The target was the beta-lactamase hydrolase-like protein phosphatase-like domain-containing protein from Acetobacteraceae.

Target sequence: MQLYALSPDFTAASQITPDDLPTIVSQGFRSIICMRPDAEEYGQPTAESLKDAAVAAGLQFAFLPVVPGHITEHEVTQMRRALKEMNGPILGYCRSGNRVGQLWTLAQQG

Starting antibody Fv, with heavy and light chains each numbered sequentially: VH: QVQLVQSGAEVKKPGASVKVSCKASGYTSTVYRMHWVRQAPGQGLEWMGYIIPLADWIKYNEKFKGKATMTSDTSASTAYMELSSLRSDDTAVYYCARNDRGAGSALAYWGQGTTVTVSS VL: DIVMTQSPSTLSASVGDRVTITCKASQSVSRYLAWYQQKPGKAPKLLISDASKLQSGVPSRFSGSGSGTEFTLTISSLQPDDFATYFCQQGFDDPLTFGQGTKLEIK

All structures and binding effects described here, however plausible, were computed rather than measured.

The first candidate combined heavy Thr30→Tyr and Val31→His in CDR-H1. Thr30 had only grazed target Glu73, whereas Val31 had nestled against target Ile71, Thr72, Glu73 and Val76. The pair greatly underperformed the starting template in silico. No reliable pose emerged; the larger side chains may have crowded this patch, but their effects could not be separated.

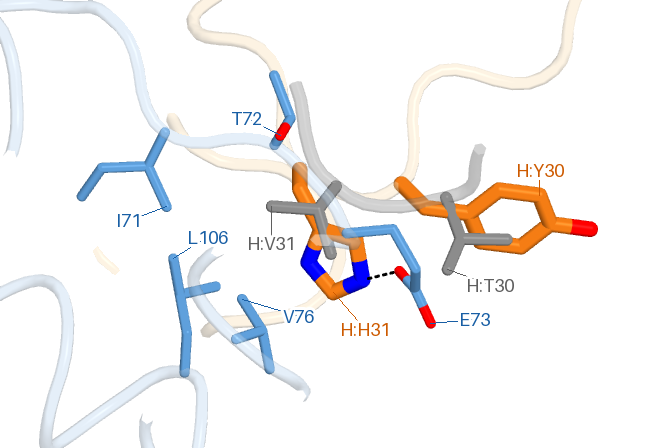
Heavy Thr30→Tyr and Val31→His, with old side chains in gray, new ones in orange, and target Ile71, Thr72, Glu73, Val76 and Leu106 in blue. Throughout, dashed lines are the polar contacts of just the one model drawn; only those that persist from model to model count as bonds in the text.

Heavy Gly102→Glu changed a CDR-H3 residue that had marginal contact with target His70. In silico, this candidate outperformed the template by a wide margin and replaced it. Glu102 made no persistent contact with the target, so the contacts did not explain the gain.

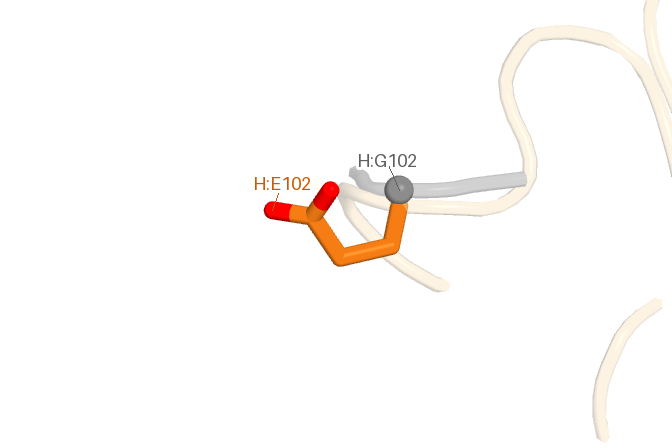
Heavy Gly102→Glu, with no target residue near enough to be drawn.

Next door, heavy Arg101→Gln replaced a residue that had packed against and hydrogen-bonded to target Thr72, while its backbone bonded to target His70. The candidate performed on a par with the template and was not adopted. Glutamine kept the backbone bond and the packing, suggesting that the positive charge and the bond to Thr72 were dispensable.

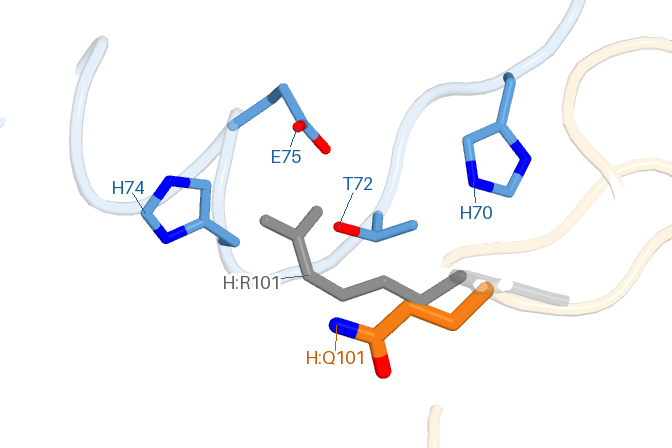
Heavy Arg101→Gln beside target His70, Thr72, His74 and Glu75.

Heavy Arg33→Pro was paired with heavy Gly104→Asn. Arg33 had rested on target Gly69 and hydrogen-bonded to target Gln102, and the Gly104 backbone had bonded to target His70. This candidate fell far short of the template in silico and could not be placed confidently on the target. Proline restricts the backbone and replacing glycine removes flexibility, so either substitution might have distorted its loop.

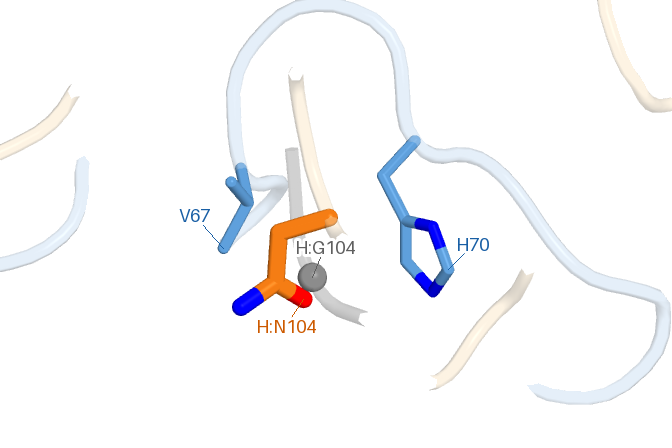
Heavy Gly104→Asn near target Val67 and His70.

Heavy Gly104→Asn was then combined with light Phe92→Tyr, altering both the glycine bonded to target His70 and a CDR-L3 ring that lay against target Arg95. The combination underperformed severely in silico. Both contacts survived, although light Ser30 lost a hydrogen bond to the backbone of target Ala39. Asn104 was now common to two poor candidates, which cast suspicion on it without isolating it.

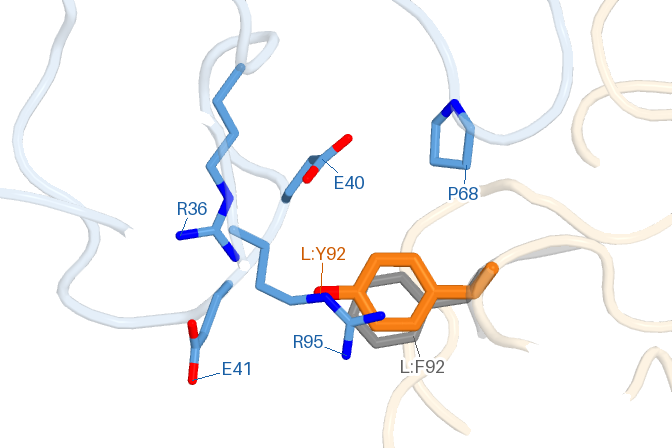
Light Phe92→Tyr among target Arg36, Glu40, Glu41, Pro68 and Arg95.

Light Tyr32→Phe removed the hydroxyl from a CDR-L1 residue that had hydrogen-bonded to target Glu40 and packed against target Glu40, Val67 and Pro68. The template outperformed this candidate in silico. Phenylalanine preserved the packing but could not donate a hydrogen bond, implying that the link between hydroxyl and glutamate contributed to predicted binding.

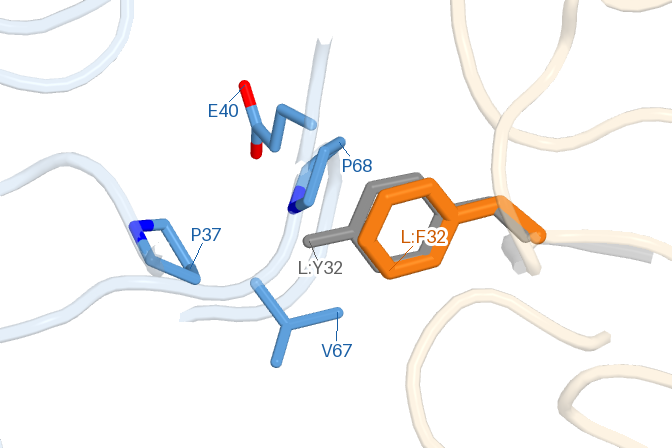
Light Tyr32→Phe with target Pro37, Glu40, Val67 and Pro68.

Another candidate carried heavy Val31→Trp and Asp100→Gln. Val31 had occupied the patch around target Ile71 and Val76, and Asp100 had bonded through its backbone to target His70. In silico, the pair underperformed by a large margin. It yielded no dependable pose. The bulky indole may not have fitted where valine did, though a disturbance of CDR-H3 by Gln100 was also possible.

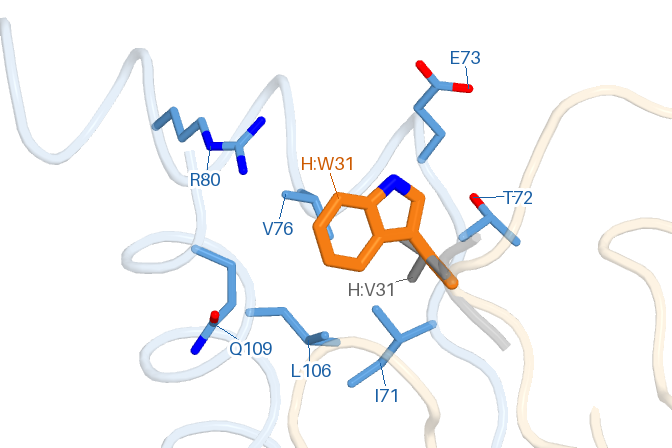
Heavy Val31→Trp amid target Ile71, Thr72, Glu73, Val76, Arg80, Leu106 and Gln109.

Heavy Arg33→Phe exchanged the charged side chain that had contacted target Gly69 and hydrogen-bonded to target Gln102 for an aromatic ring. The candidate far outperformed the template in silico, and Phe33 was carried forward alongside heavy Glu102. The ring gave up the hydrogen bond but packed across target Gly69, His70, Ile71 and Gln102. Broader nonpolar contact, without the cost of partly burying a charge, probably outweighed the lost bond.

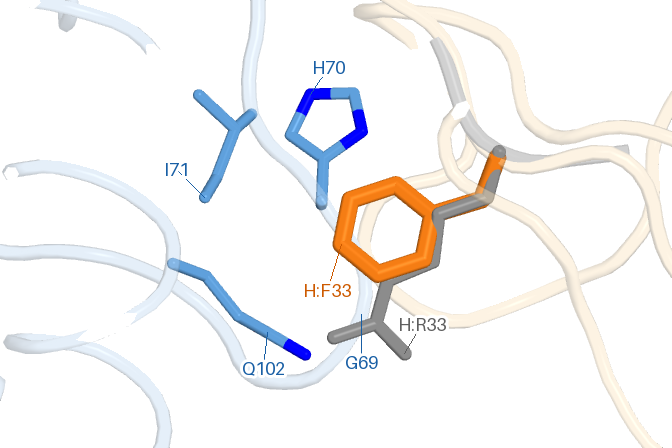
Heavy Arg33→Phe beside target Gly69, His70, Ile71 and Gln102.

Heavy Leu54→Phe and light Asp93→Leu were introduced together. Leu54, in CDR-H2, had leaned on target Leu106 and Gln109, while Asp93 had formed a salt bridge with target Arg95. The candidate greatly underperformed in silico, and its placement on the target was uncertain. Leucine could not pair with a positive charge, and phenylalanine may have been too large for its site; either or both could have been responsible.

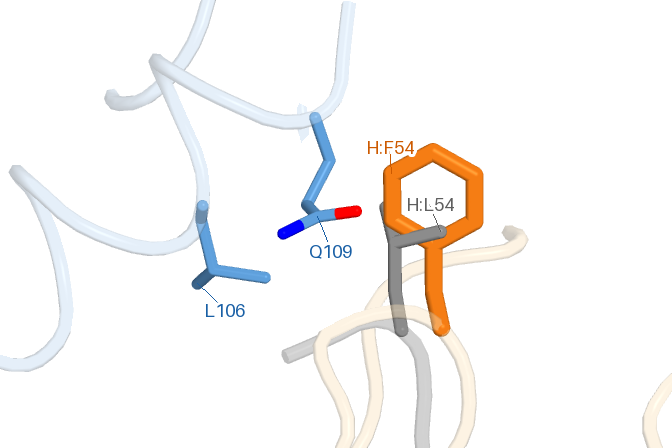
Heavy Leu54→Phe near target Leu106 and Gln109.

Heavy Val31→Leu lengthened a side chain that, in this template, touched target Ile71, Thr72, Glu73, Val76 and Leu106. The substitution underperformed in silico. Leucine lost the contact with Val76, and heavy Leu54 no longer met target Gln109. Together with the histidine and tryptophan candidates, this suggested a site shaped for a compact, beta-branched residue, where hydrophobicity alone was not enough.

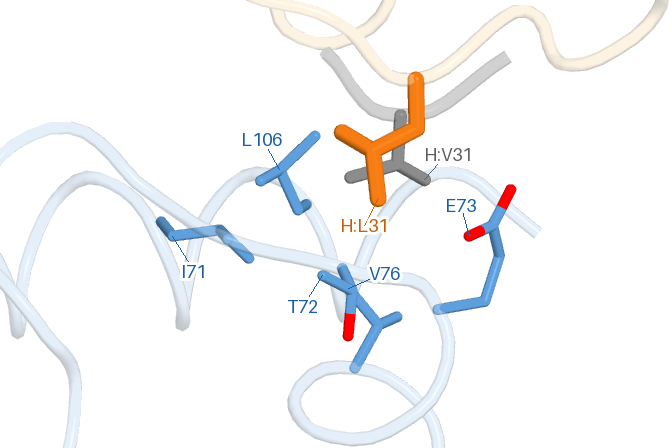
Heavy Val31→Leu with target Ile71, Thr72, Glu73, Val76 and Leu106.

Heavy Gly104→Arg placed a long, charged side chain where the glycine backbone had bonded to target His70. In silico, the candidate performed worse than the template. Arginine lay against target Val67 and His70 but lacked the backbone bond, while heavy Asp100 gained one to His70. Because a poor asparagine candidate had retained the bond at position 104, a need for glycine's small size or flexibility best fitted all the variants.

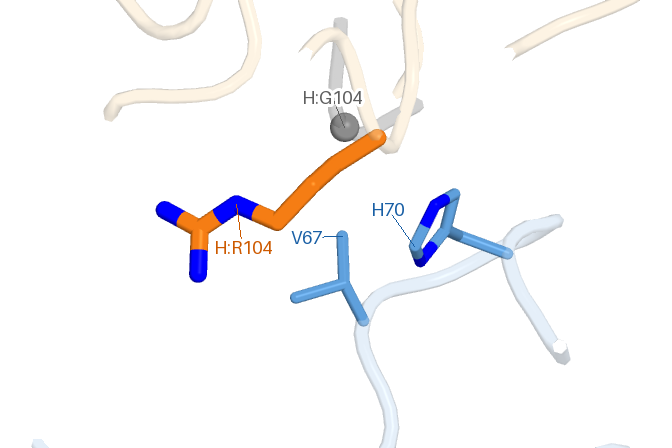
Heavy Gly104→Arg beside target Val67 and His70.

Heavy Phe33→Gln replaced the ring spanning target Gly69, His70, Ile71 and Gln102 with a neutral amide. This candidate underperformed in silico. Of those contacts only Gly69 remained, although heavy Ser29 now touched target Glu73 and the heavy Asp100 backbone bonded to His70. The advantage of phenylalanine therefore seemed to involve its broad packing surface, beyond the mere removal of arginine's charge.

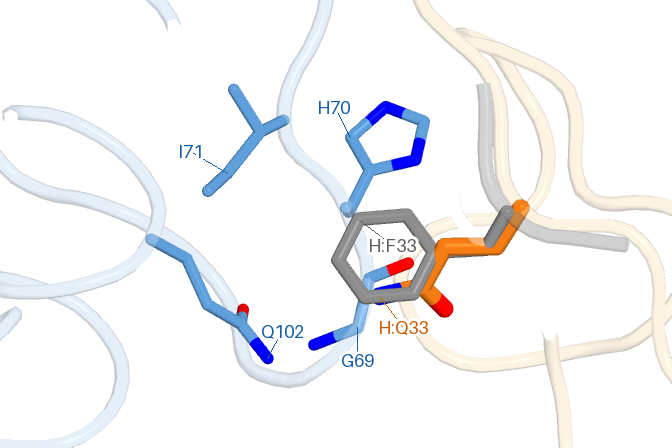
Heavy Phe33→Gln with target Gly69, His70, Ile71 and Gln102.

Heavy Tyr32→Arg altered the adjacent CDR-H1 residue, which had scarcely reached target Ile71. The template outperformed it by a wide margin in silico. Arginine found no lasting target contact, heavy Val31 lost target Glu73 and Val76, and heavy Leu54 lost target Leu106, although heavy Asp100 gained its backbone bond to target His70. The tyrosine probably served as a support that held other residues in position.

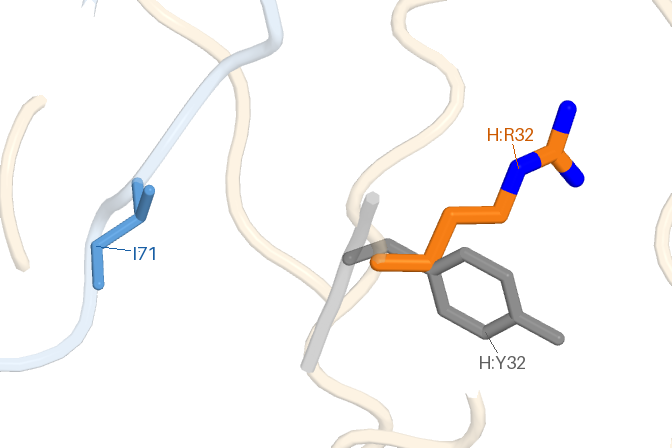
Heavy Tyr32→Arg near target Ile71.

Light Phe92→Tyr was next tested alone, adding a hydroxyl to the ring that rested on target Arg95. It roughly matched the template in silico, and Phe92 was retained. Tyrosine kept that contact, hydrogen-bonded to target Arg36 and touched target Glu40, whose backbone also gained a bond from light Ser30. These additions brought no evident benefit. The result further implicated heavy Asn104 in the earlier pairing, though the template had since changed.

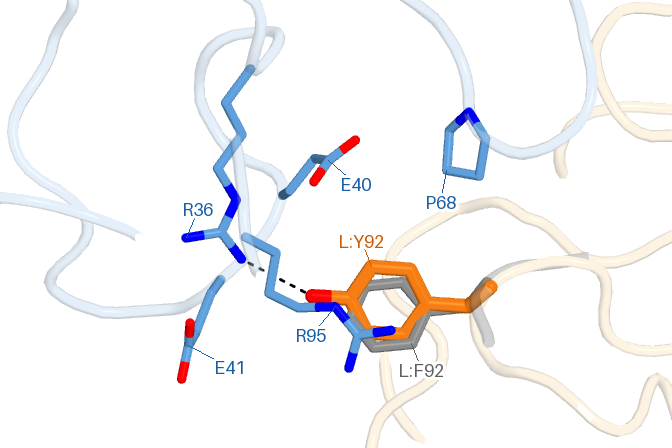
Light Phe92→Tyr beside target Arg36, Glu40, Glu41, Pro68 and Arg95.

Heavy Tyr50→Phe and light Tyr32→Phe removed the hydroxyls from tyrosines that had hydrogen-bonded to target Gln102 and Glu40, respectively. Together they underperformed severely in silico. Both bonds disappeared: light Phe32 kept its packing, but heavy Phe50 only brushed Gln102. Heavy Asn99 also lost its bond to the target Gly69 backbone, and new contacts from heavy Asp100 to target His70 and light Phe92 to target Glu41 did not compensate. The light substitution alone had cost less in an earlier template, suggesting that the heavy Tyr50 hydroxyl mattered too.

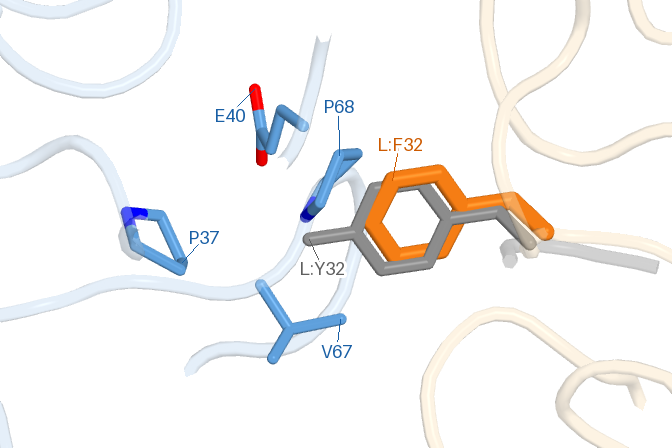
Light Tyr32→Phe near target Pro37, Glu40, Val67 and Pro68.

Heavy Ala106→Gly and light Pro95→Ser changed residues in CDR-H3 and CDR-L3 that had no consistent contact with the target. The candidate outperformed the template in silico and took its place. Neither new residue engaged the target steadily, but light Asp94 gained a hydrogen bond to target Asn98 and the heavy Asp100 backbone bonded to target His70. Meanwhile, heavy Phe33 lost contact with His70, and light Asp93 lost its salt bridge to target Arg95. Added backbone freedom may have let the loops settle differently, although neither substitution could be credited alone.

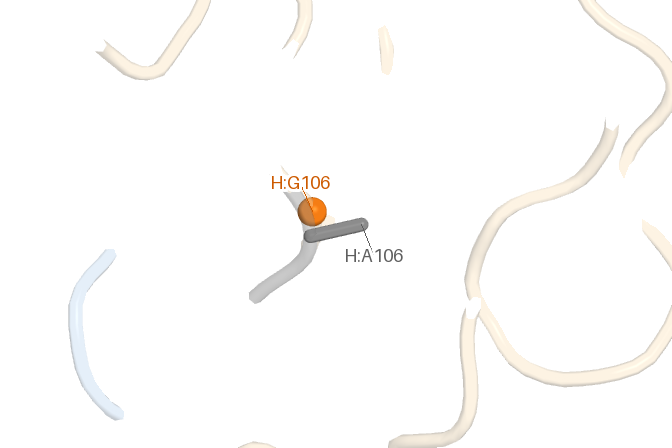
Heavy Ala106→Gly, with no target residue close enough to appear.

Light Ser30→Leu replaced a small polar CDR-L1 residue that had hydrogen-bonded to the target Ala39 backbone and touched target Glu40. In silico, this candidate greatly underperformed the template. Leucine still touched Glu40 but lost the bond, and neighboring light Arg31 lost its bonds to the backbone of target Asp38 and Ala39. The larger nonpolar side chain probably disrupted the close approach of the two loops.

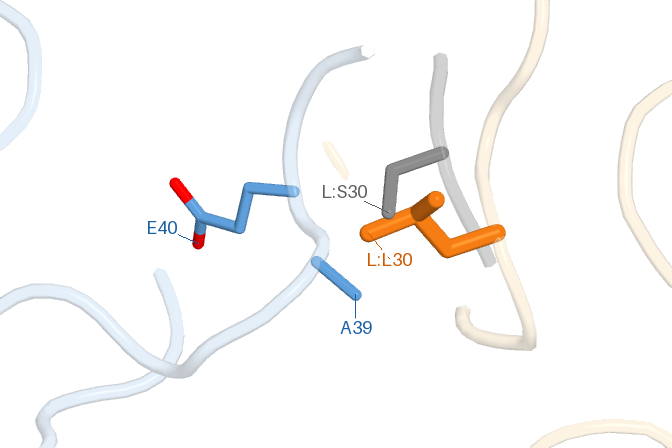
Light Ser30→Leu beside target Ala39 and Glu40.

The best design carried heavy Arg33→Phe, Gly102→Glu and Ala106→Gly together with light Pro95→Ser. It far outperformed the starting antibody in silico, and its interface was predicted with confidence.

Final sequence: VH: QVQLVQSGAEVKKPGASVKVSCKASGYTSTVYFMHWVRQAPGQGLEWMGYIIPLADWIKYNEKFKGKATMTSDTSASTAYMELSSLRSDDTAVYYCARNDREAGSGLAYWGQGTTVTVSS VL: DIVMTQSPSTLSASVGDRVTITCKASQSVSRYLAWYQQKPGKAPKLLISDASKLQSGVPSRFSGSGSGTEFTLTISSLQPDDFATYFCQQGFDDSLTFGQGTKLEIK

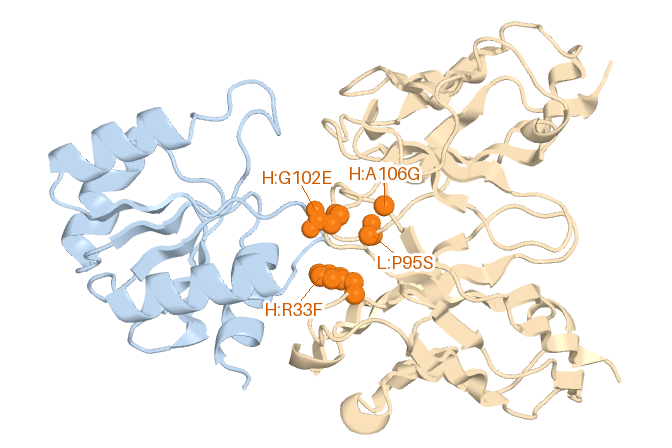
The final complex, with the target in pale blue, the antibody in pale orange and side chains that differ from the start as orange spheres.

Overall, the predictions favored closely fitted nonpolar packing around target Gly69 to Val76, supplied by a compact valine at heavy 31 and a phenylalanine at heavy 33, with heavy Tyr32 as a likely support. At target His70 they favored backbone hydrogen bonds from CDR-H3, with glycine kept at heavy 104. Heavy Ile52, Leu54, Ala55 and Trp57 covered the target surface from Gly101 to Gln109, although none was tested alone.

The preferred polar contacts came from a tyrosine at light 32 for target Glu40, probably another at heavy 50 for target Gln102, and a small hydrogen-bonding residue at light 30, which with light Arg31 engaged the backbone of target Asp38 and Ala39. Away from direct contact, the predictions favored glutamate at heavy 102 and the pairing of heavy Gly106 with light Ser95, while glutamine at heavy 101 and tyrosine at light 92 were merely tolerated. They argued against added bulk at heavy 31, heavy 104 or light 30, flexible polar side chains in place of the rings at heavy 32 and 33, and removal of the hydroxyls that bonded to target Glu40 and Gln102.